Client: The target is a DUF2093 domain-containing protein from Alphaproteobacteria: MNFLDPVPLQREARIKYLDADFQVLREGDFVRCASTGDPIRLDNLRYWDVARQQPFSSAALAFEAFLKTLP

The starting nanobody, numbered sequentially, is: QVQLQESGGGLVQPGGSLRLSCAASGFTFSDAIMGWFRQAPGKEREFVAASTGSTGTTNYADSVKGRFTISTDNAKNTVYLQMNSLNSGDTAVYYCAARVFSTSRRGRVGFRSYWGQGTQVTVSS

The predicted pose of the binder on its target:
């Protein structure tokens, strides 16, 4: 018996990212990291760029994206 | 209404020093990573230095380690870049940048990035 079996990702969510939270515009299980394309389950979603509406898998990836963006 | 305004650029001889300032408004430094970037003519932007406002942890590009120091004055909401032992390779427009975080009670961290208009540093022999 394996109680750690992963739950399959079924549908990409559509999210509006806010300064301190996010709103689900269309229900789904995941969004994709803007840097890597890897899926991020919504309950693991911690980091996002509000102005660009871009989520990130980790703080390190968010910082790397910051280094690449100048106006 | 976050604003970043750089100052302190100018013309300096090789081996000289300058201190750049970036006056910030509209956010608390403990909620931000502050950074300096530079861009020389015809070159891509490069990272120079960064400081976390909450812990004061610093990071420097290899090309400036030991010569440049980033620091903050929280009372003035100002970040500084002390530049010593300048050489012609340091000639560039220097930009102040901020990544400002918002934390919810759920531990989620939205952020916004902001940039100043830049200040010119010219090192000429």
């Amino acid at each position: 018996m394996n109680f750690l079996d992963p739950v399959p990702l079924q549908r990409e969510a559509r999210i509006k990212y806010l300064d301190a939270d996010f709103q689900v515009l269309r229900e789904g299980d995941f969004v994709r990291c803007a840097s890597t394309g890897d899926p991020i389950r919504l309950d693991n979603l911690r980091y996002w760029d509000v102005a660009r509406q871009q989520p990130f898998s980790s703080a390190a990836l968010a910082f790397e994206a910051f280094l690449k963006t100048l106006p | 209404q976050v604003q970043l305004q750089e100052s302190g650029g100018g013309l300096v001889q090789p081996g000289g020093s300058l201190r750049l300032s970036c006056a910030a408004s509209g956010f608390t430094f403990s909620d931000a990573i502050m950074g300096w970037f530079r861009q020389a003519p015809g070159k891509e932007r490069e990272f120079v230095a960064a400081s976390t406002g909450s812990t004061g942890t610093t990071n420097y590009a290899d090309s400036v380690k030991g010569r440049f120091t980033i620091s903050t004055d929280n009372a003035k909401n100002t970040v500084y870049l002390q530049m010593n032992s300048l050489n012609s390779g340091d000639t560039a427009v220097y930009y102040c940048a901020a990544r400002v975080f918002s934390t919810s009670r759920r531990g989620r961290v939205g952020f916004r990035s902001y940039w100043g208009q830049g200040t010119q540093v010219t090192v000429s022999s």

Consultant: All structures and binding outcomes here are computer predictions, not measurements.

Client: The first mutant is A97Y, in the binder's CDR3, where Ala97 rests against target Phe66. Is it predicted to bind tighter or looser than the starting parent sequence?

Consultant: Looser. No reliable binding pose emerges, perhaps because these surroundings cannot accommodate a large ring with a polar hydroxyl.

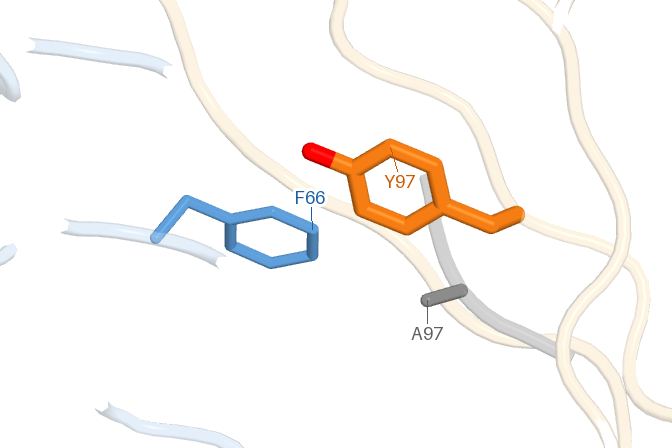
A97Y beside target Phe66, with the old side chain gray, the new one orange and target residues blue. The close-ups each come from a single predicted structure, whose polar contacts are dashed; the discussion ignores those that don't recur across predictions.

Client: In G107S+V109E, also in CDR3, Gly107 grazes target Arg46, while Val109 contacts target Tyr47 and pairs its backbone with Arg46 and Trp48. Is this a better predicted binder?

Consultant: No, a poorer one, with no dependable pose. Glutamate may suit that aromatic neighbor less than valine does, though serine could also restrict the loop.

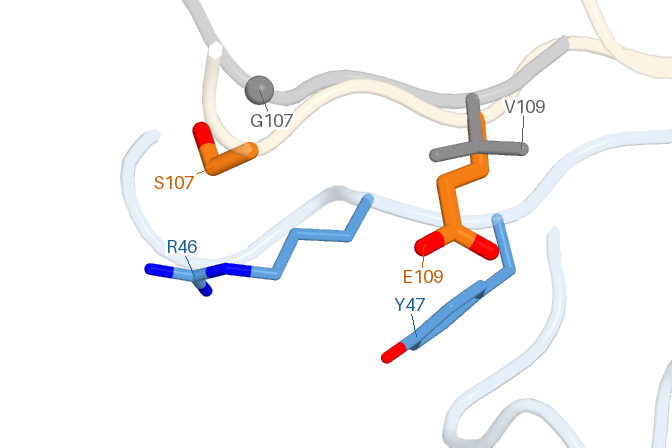
G107S+V109E with target Arg46 and Tyr47.

Client: G107S+F111L repeats the serine and replaces Phe111, which lies against target Trp48, Asp49, Phe56 and Ala62, with backbone hydrogen bonds to Trp48 and Val50. Is predicted binding preserved, improved or reduced?

Consultant: Reduced, and the placement becomes uncertain. Leucine may underfill the ring's site, but the two changes cannot be separated.

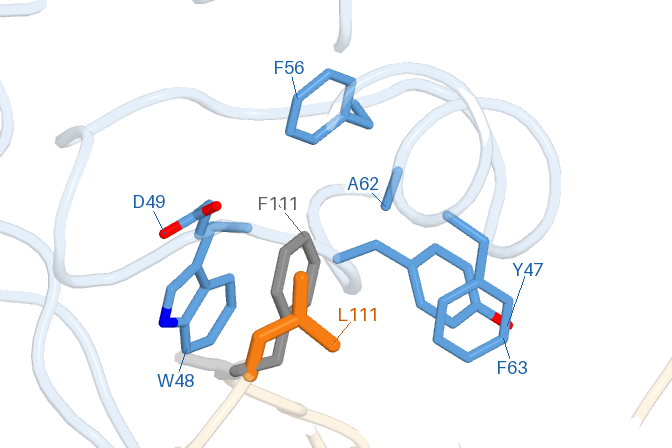
F111L amid target Trp48, Asp49, Phe56 and Ala62.

Client: A97G+G110Q alters Ala97, against target Phe66, and Gly110, whose backbone hydrogen-bonds to that of target Asp19. True or false: it is expected to outperform the parent sequence.

Consultant: False, it should underperform, and it finds no convincing pose. Position 110 may lack room for a side chain, while glycine at 97 gives up a nonpolar methyl.

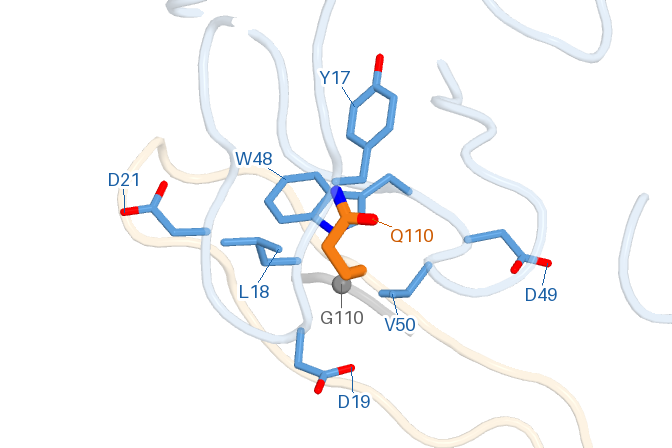
G110Q overlaid on the parent pose, near target Asp19 and Trp48.

Client: Binder Arg112 forms a salt bridge with target Asp19 and touches Val50. Would you classify R112P as affinity-enhancing, affinity-reducing or neutral?

Consultant: Affinity-reducing, by prediction, with no trustworthy pose. Proline removes the positive charge and constrains the backbone beside Phe111; either could matter.

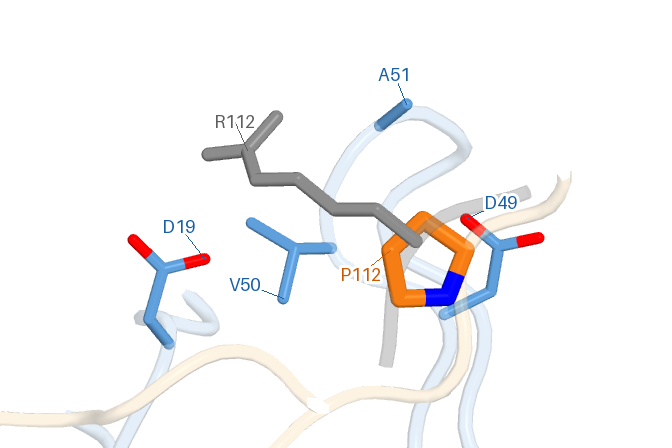
R112P overlaid on the parent pose, near target Asp19 and Val50.

Client: In R99F+G110R, Arg99 hydrogen-bonds to the backbone of target Ala62 and leans on Phe66, and Gly110 pairs with target Asp19. Tighter or looser?

Consultant: Looser in the prediction, which settles on no clear pose. A side chain at 110 may again be troublesome, though the rigid ring at 99 could contribute.

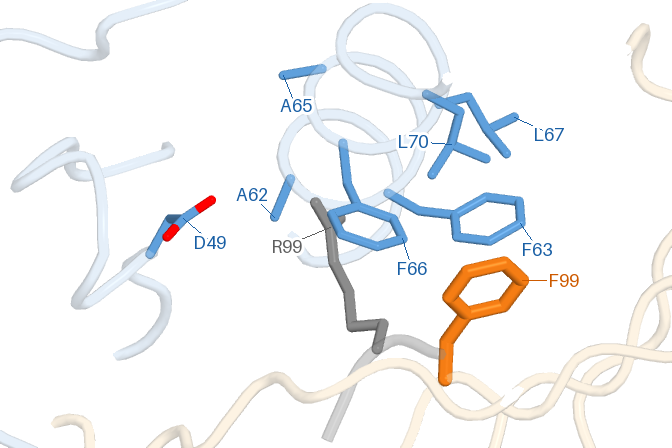
R99F near target Ala62 and Phe66.

Client: R99K+S102M+R108I replaces that same Arg99, along with Ser102, which touches target Asp19, and Arg108. The latter forms a salt bridge with target Asp21 and contacts Phe22 and Trp48, near like-charged Arg46. Does it bind better?

Consultant: No, it is predicted to be poorer, and its pose is unresolved. Putting two greasy side chains beside target aspartates may be costly, but no change is isolated.

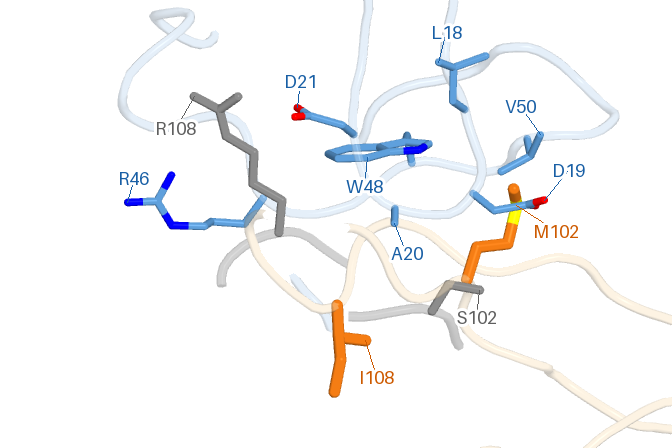
R108I and S102M overlaid on the parent pose, near target Asp19, Asp21 and Trp48.

Client: R108H+F111T changes Arg108, the partner of target Asp21, and Phe111, whose ring meets target Trp48 and Phe56. Is binding preserved, improved or reduced?

Consultant: Predicted binding is reduced, without a credible pose. Both mutants that shrink Phe111 fare worse, suggesting its ring matters, although each carries another change.

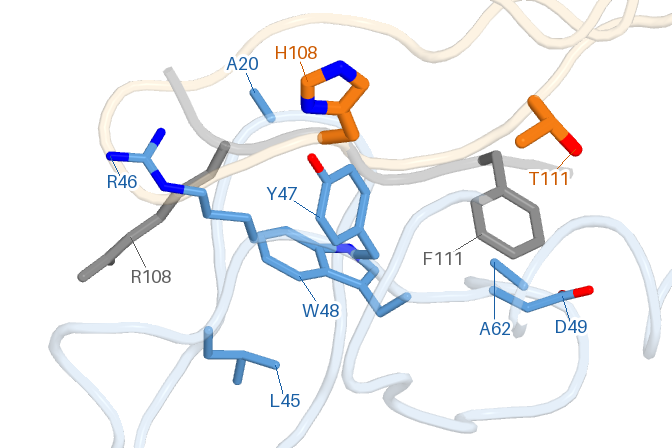
R108H+F111T with target Arg46, Trp48 and Ala62.

Client: A97F+R99M+S113K changes three CDR3 residues that touch target Phe66, with Arg99 also bonded to the backbone of target Ala62. True or false: it would outperform the parent sequence.

Consultant: True, in the prediction, so it becomes the parent sequence. The pose shifts: Phe97 and Met99 both contact target Phe63 and Phe66, and Met99 also meets Ala62. Lys113 stays against Phe66 and forms a salt bridge with target Asp49, despite nearby Arg52. Binder Arg108 loses target Asp21, Phe22 and Trp48. Nonpolar cover for the helix and the new charge pair plausibly outweigh that loss.

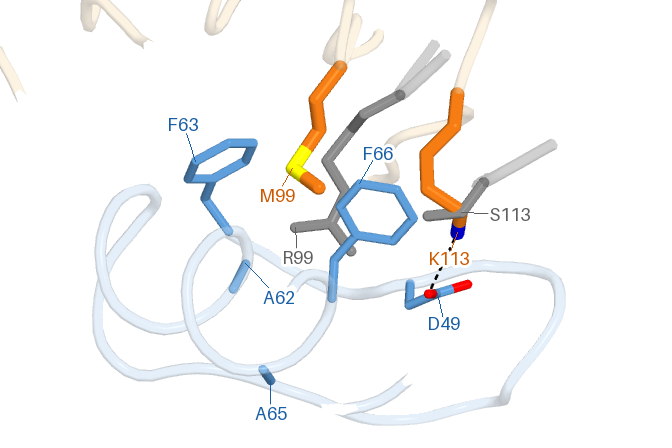
R99M and S113K with target Asp49, Ala62, Phe63 and Phe66.

Client: In S102T+R105E+G110Y, Ser102 and Gly110 both hydrogen-bond to the backbone of target Asp19, and Arg105 has no lasting contact. How would you classify it?

Consultant: Strongly affinity-reducing, as modelled, with no reliable pose. Every mutant replacing Gly110 has lost ground, consistent with tight space there, though none changes it alone.

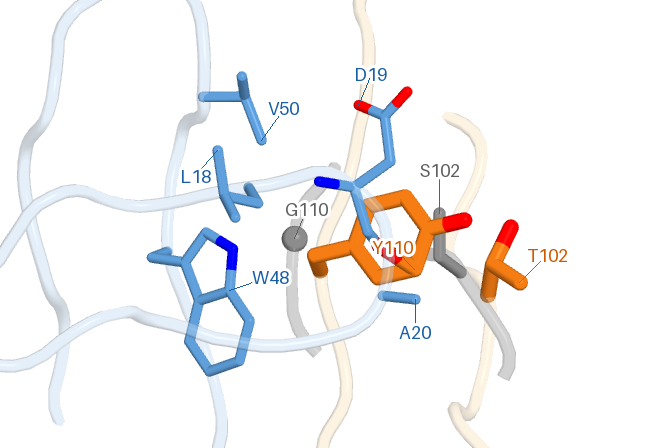
G110Y and S102T near target Asp19 and Ala20.

Client: F97A takes away the ring lying against target Phe63 and Phe66. Tighter or looser?

Consultant: Much tighter by prediction, making this the parent sequence. Ala97 touches only Phe66, but binder Arg108 regains target Phe22 and Trp48. The ring may have hindered that seating. This mutant differs from the start only by R99M+S113K, so that pair is favorable together.

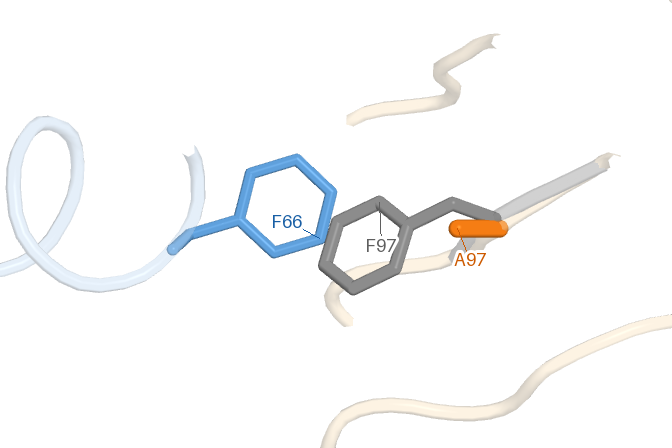
F97A beside target Phe66, with the old binder overlaid on the new pose.

Client: In A50M+A97F+R106E, CDR2's Ala50 touches target Phe63, Ala97 touches target Phe66, and Arg106 brushes target Arg46. Is this the better binder?

Consultant: No, it is predicted to be far poorer, with no convincing pose. The added bulk may crowd the helix in this setting, or glutamate may unsettle CDR3; the cause is unclear.

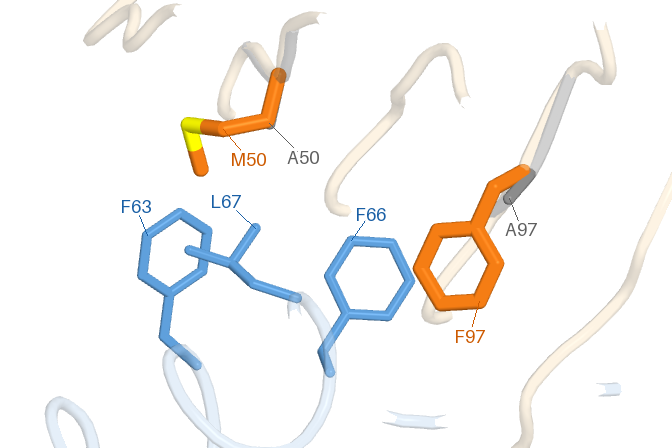
A50M and A97F overlaid on the parent pose, near target Phe63, Phe66 and Leu67.

Client: T52D+A97F changes CDR2's Thr52, which has no persistent target contact, and Ala97, against target Phe66. Is binding preserved, improved or reduced?

Consultant: Improved, as computed, and it becomes the parent sequence. Phe97 spans target Phe63 and Phe66, and binder framework residues Phe37, Glu44 and Phe47 gain target Leu70, Pro71 and Phe63, respectively, while Arg108 loses its aromatic contacts. Without Asp52 the ring was unfavorable, so the aspartate appears to matter. It makes no steady contact, however, so the contacts don't explain why.

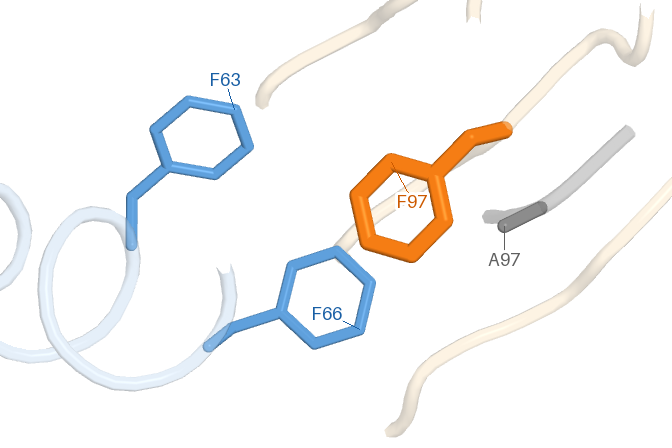
A97F against target Phe63 and Phe66.

Client: F97P+T103I replaces Phe97, on target Phe63 and Phe66, and Thr103, which skims target Ala20. True or false: it would outperform the parent sequence.

Consultant: False, it is expected to underperform badly. Pro97 keeps only Phe66, and Ile103 still just skims Ala20. Binder Phe37 loses target Phe66, and binder Phe101 loses target Ala59. Removing the ring probably loosens packing along the helix, though the isoleucine may contribute.

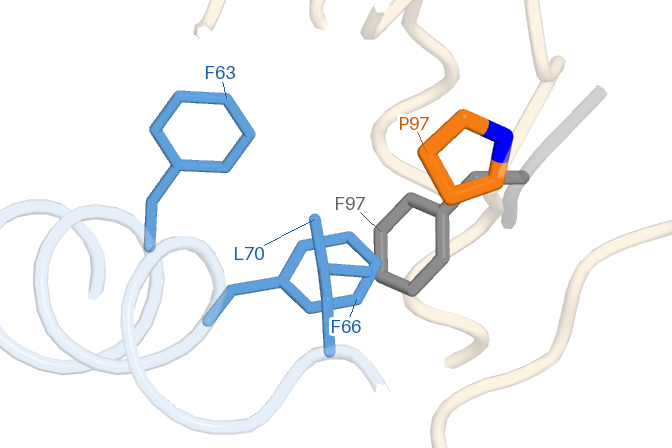
F97P near target Phe63, Phe66 and Leu70.

Client: A50M+T103V changes Ala50, against target Phe63, and Thr103, at the edge of target Ala20. Enhancing, reducing or neutral?

Consultant: Predicted to be affinity-enhancing, so both changes enter the parent sequence. Met50 contacts Phe63, Val103 has no steady partner, and binder Val109 gains packing with target Arg46. Methionine may cover Phe63 more fully, but neither change is isolated. Its appearance in the earlier, far poorer mutant suggests that the accompanying residues matter.

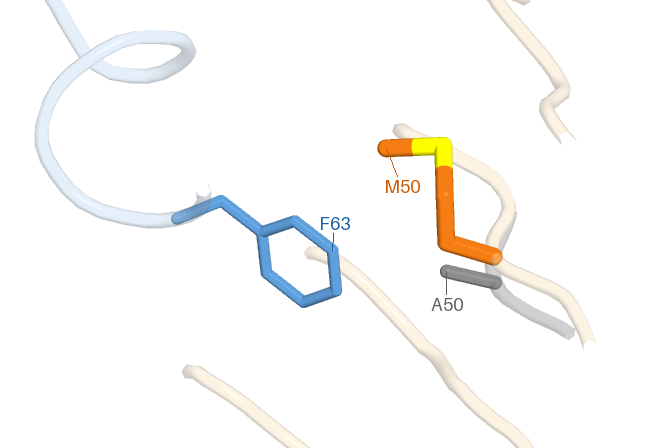
A50M against target Phe63.

Client: With this parent sequence, F97A removes the ring from target Phe63 and Phe66. Tighter or looser?

Consultant: Much looser in the prediction. Ala97 retains only Phe66, and binder Phe101 loses target Ala59. The same change helped greatly before, so the ring's value seems to depend on the Met50, Asp52 and Val103 background.

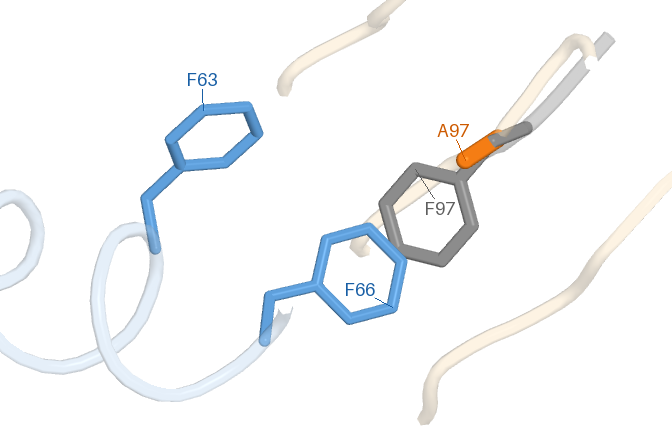
F97A beside target Phe63 and Phe66.

Client: Which design is best overall, and what does this target want?

Consultant: The best carries A50M+T52D+A97F+R99M+T103V+S113K, with a confidently modelled interface and far better predicted binding than the start: QVQLQESGGGLVQPGGSLRLSCAASGFTFSDAIMGWFRQAPGKEREFVAMSDGSTGTTNYADSVKGRFTISTDNAKNTVYLQMNSLNSGDTAVYYCFAMVFSVSRRGRVGFRKYWGQGTQVTVSS

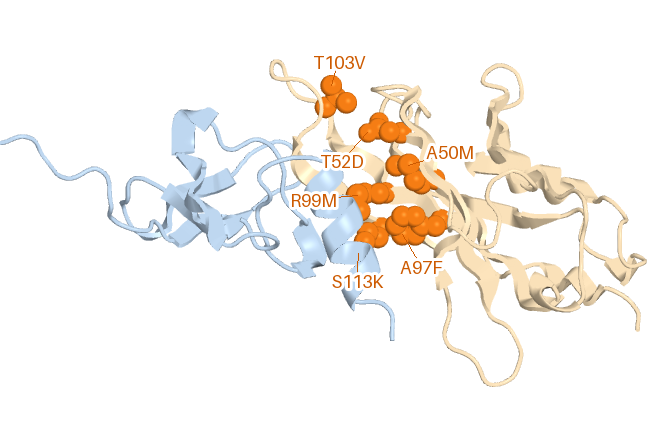
The final complex, with the target pale blue, the binder pale orange and side chains differing from the start as orange spheres.

Consultant: The predictions favor nonpolar cover over target Phe63, Phe66 and Leu67, supplied by binder Met50, Met99 and Phe97 alongside Ile33, Phe37, Phe47 and Trp115. Phenylalanine at 97 is conditional: it is favored with Asp52 present, while alanine does better in the earlier background.

Along the target's loops, they favor keeping Val109 small and nonpolar, Gly110 free to pair with target Asp19, and Phe111 aromatic against target Trp48 and Phe56. Positive side chains at 112 and 113 complement target Asp19 and Asp49.

They argue against proline at 112 and, in the starting background, tyrosine at 97. Less certainly, because those changes never come alone, they disfavor proline at 97, glutamate at 109, any side chain at 110 and a smaller residue at 111.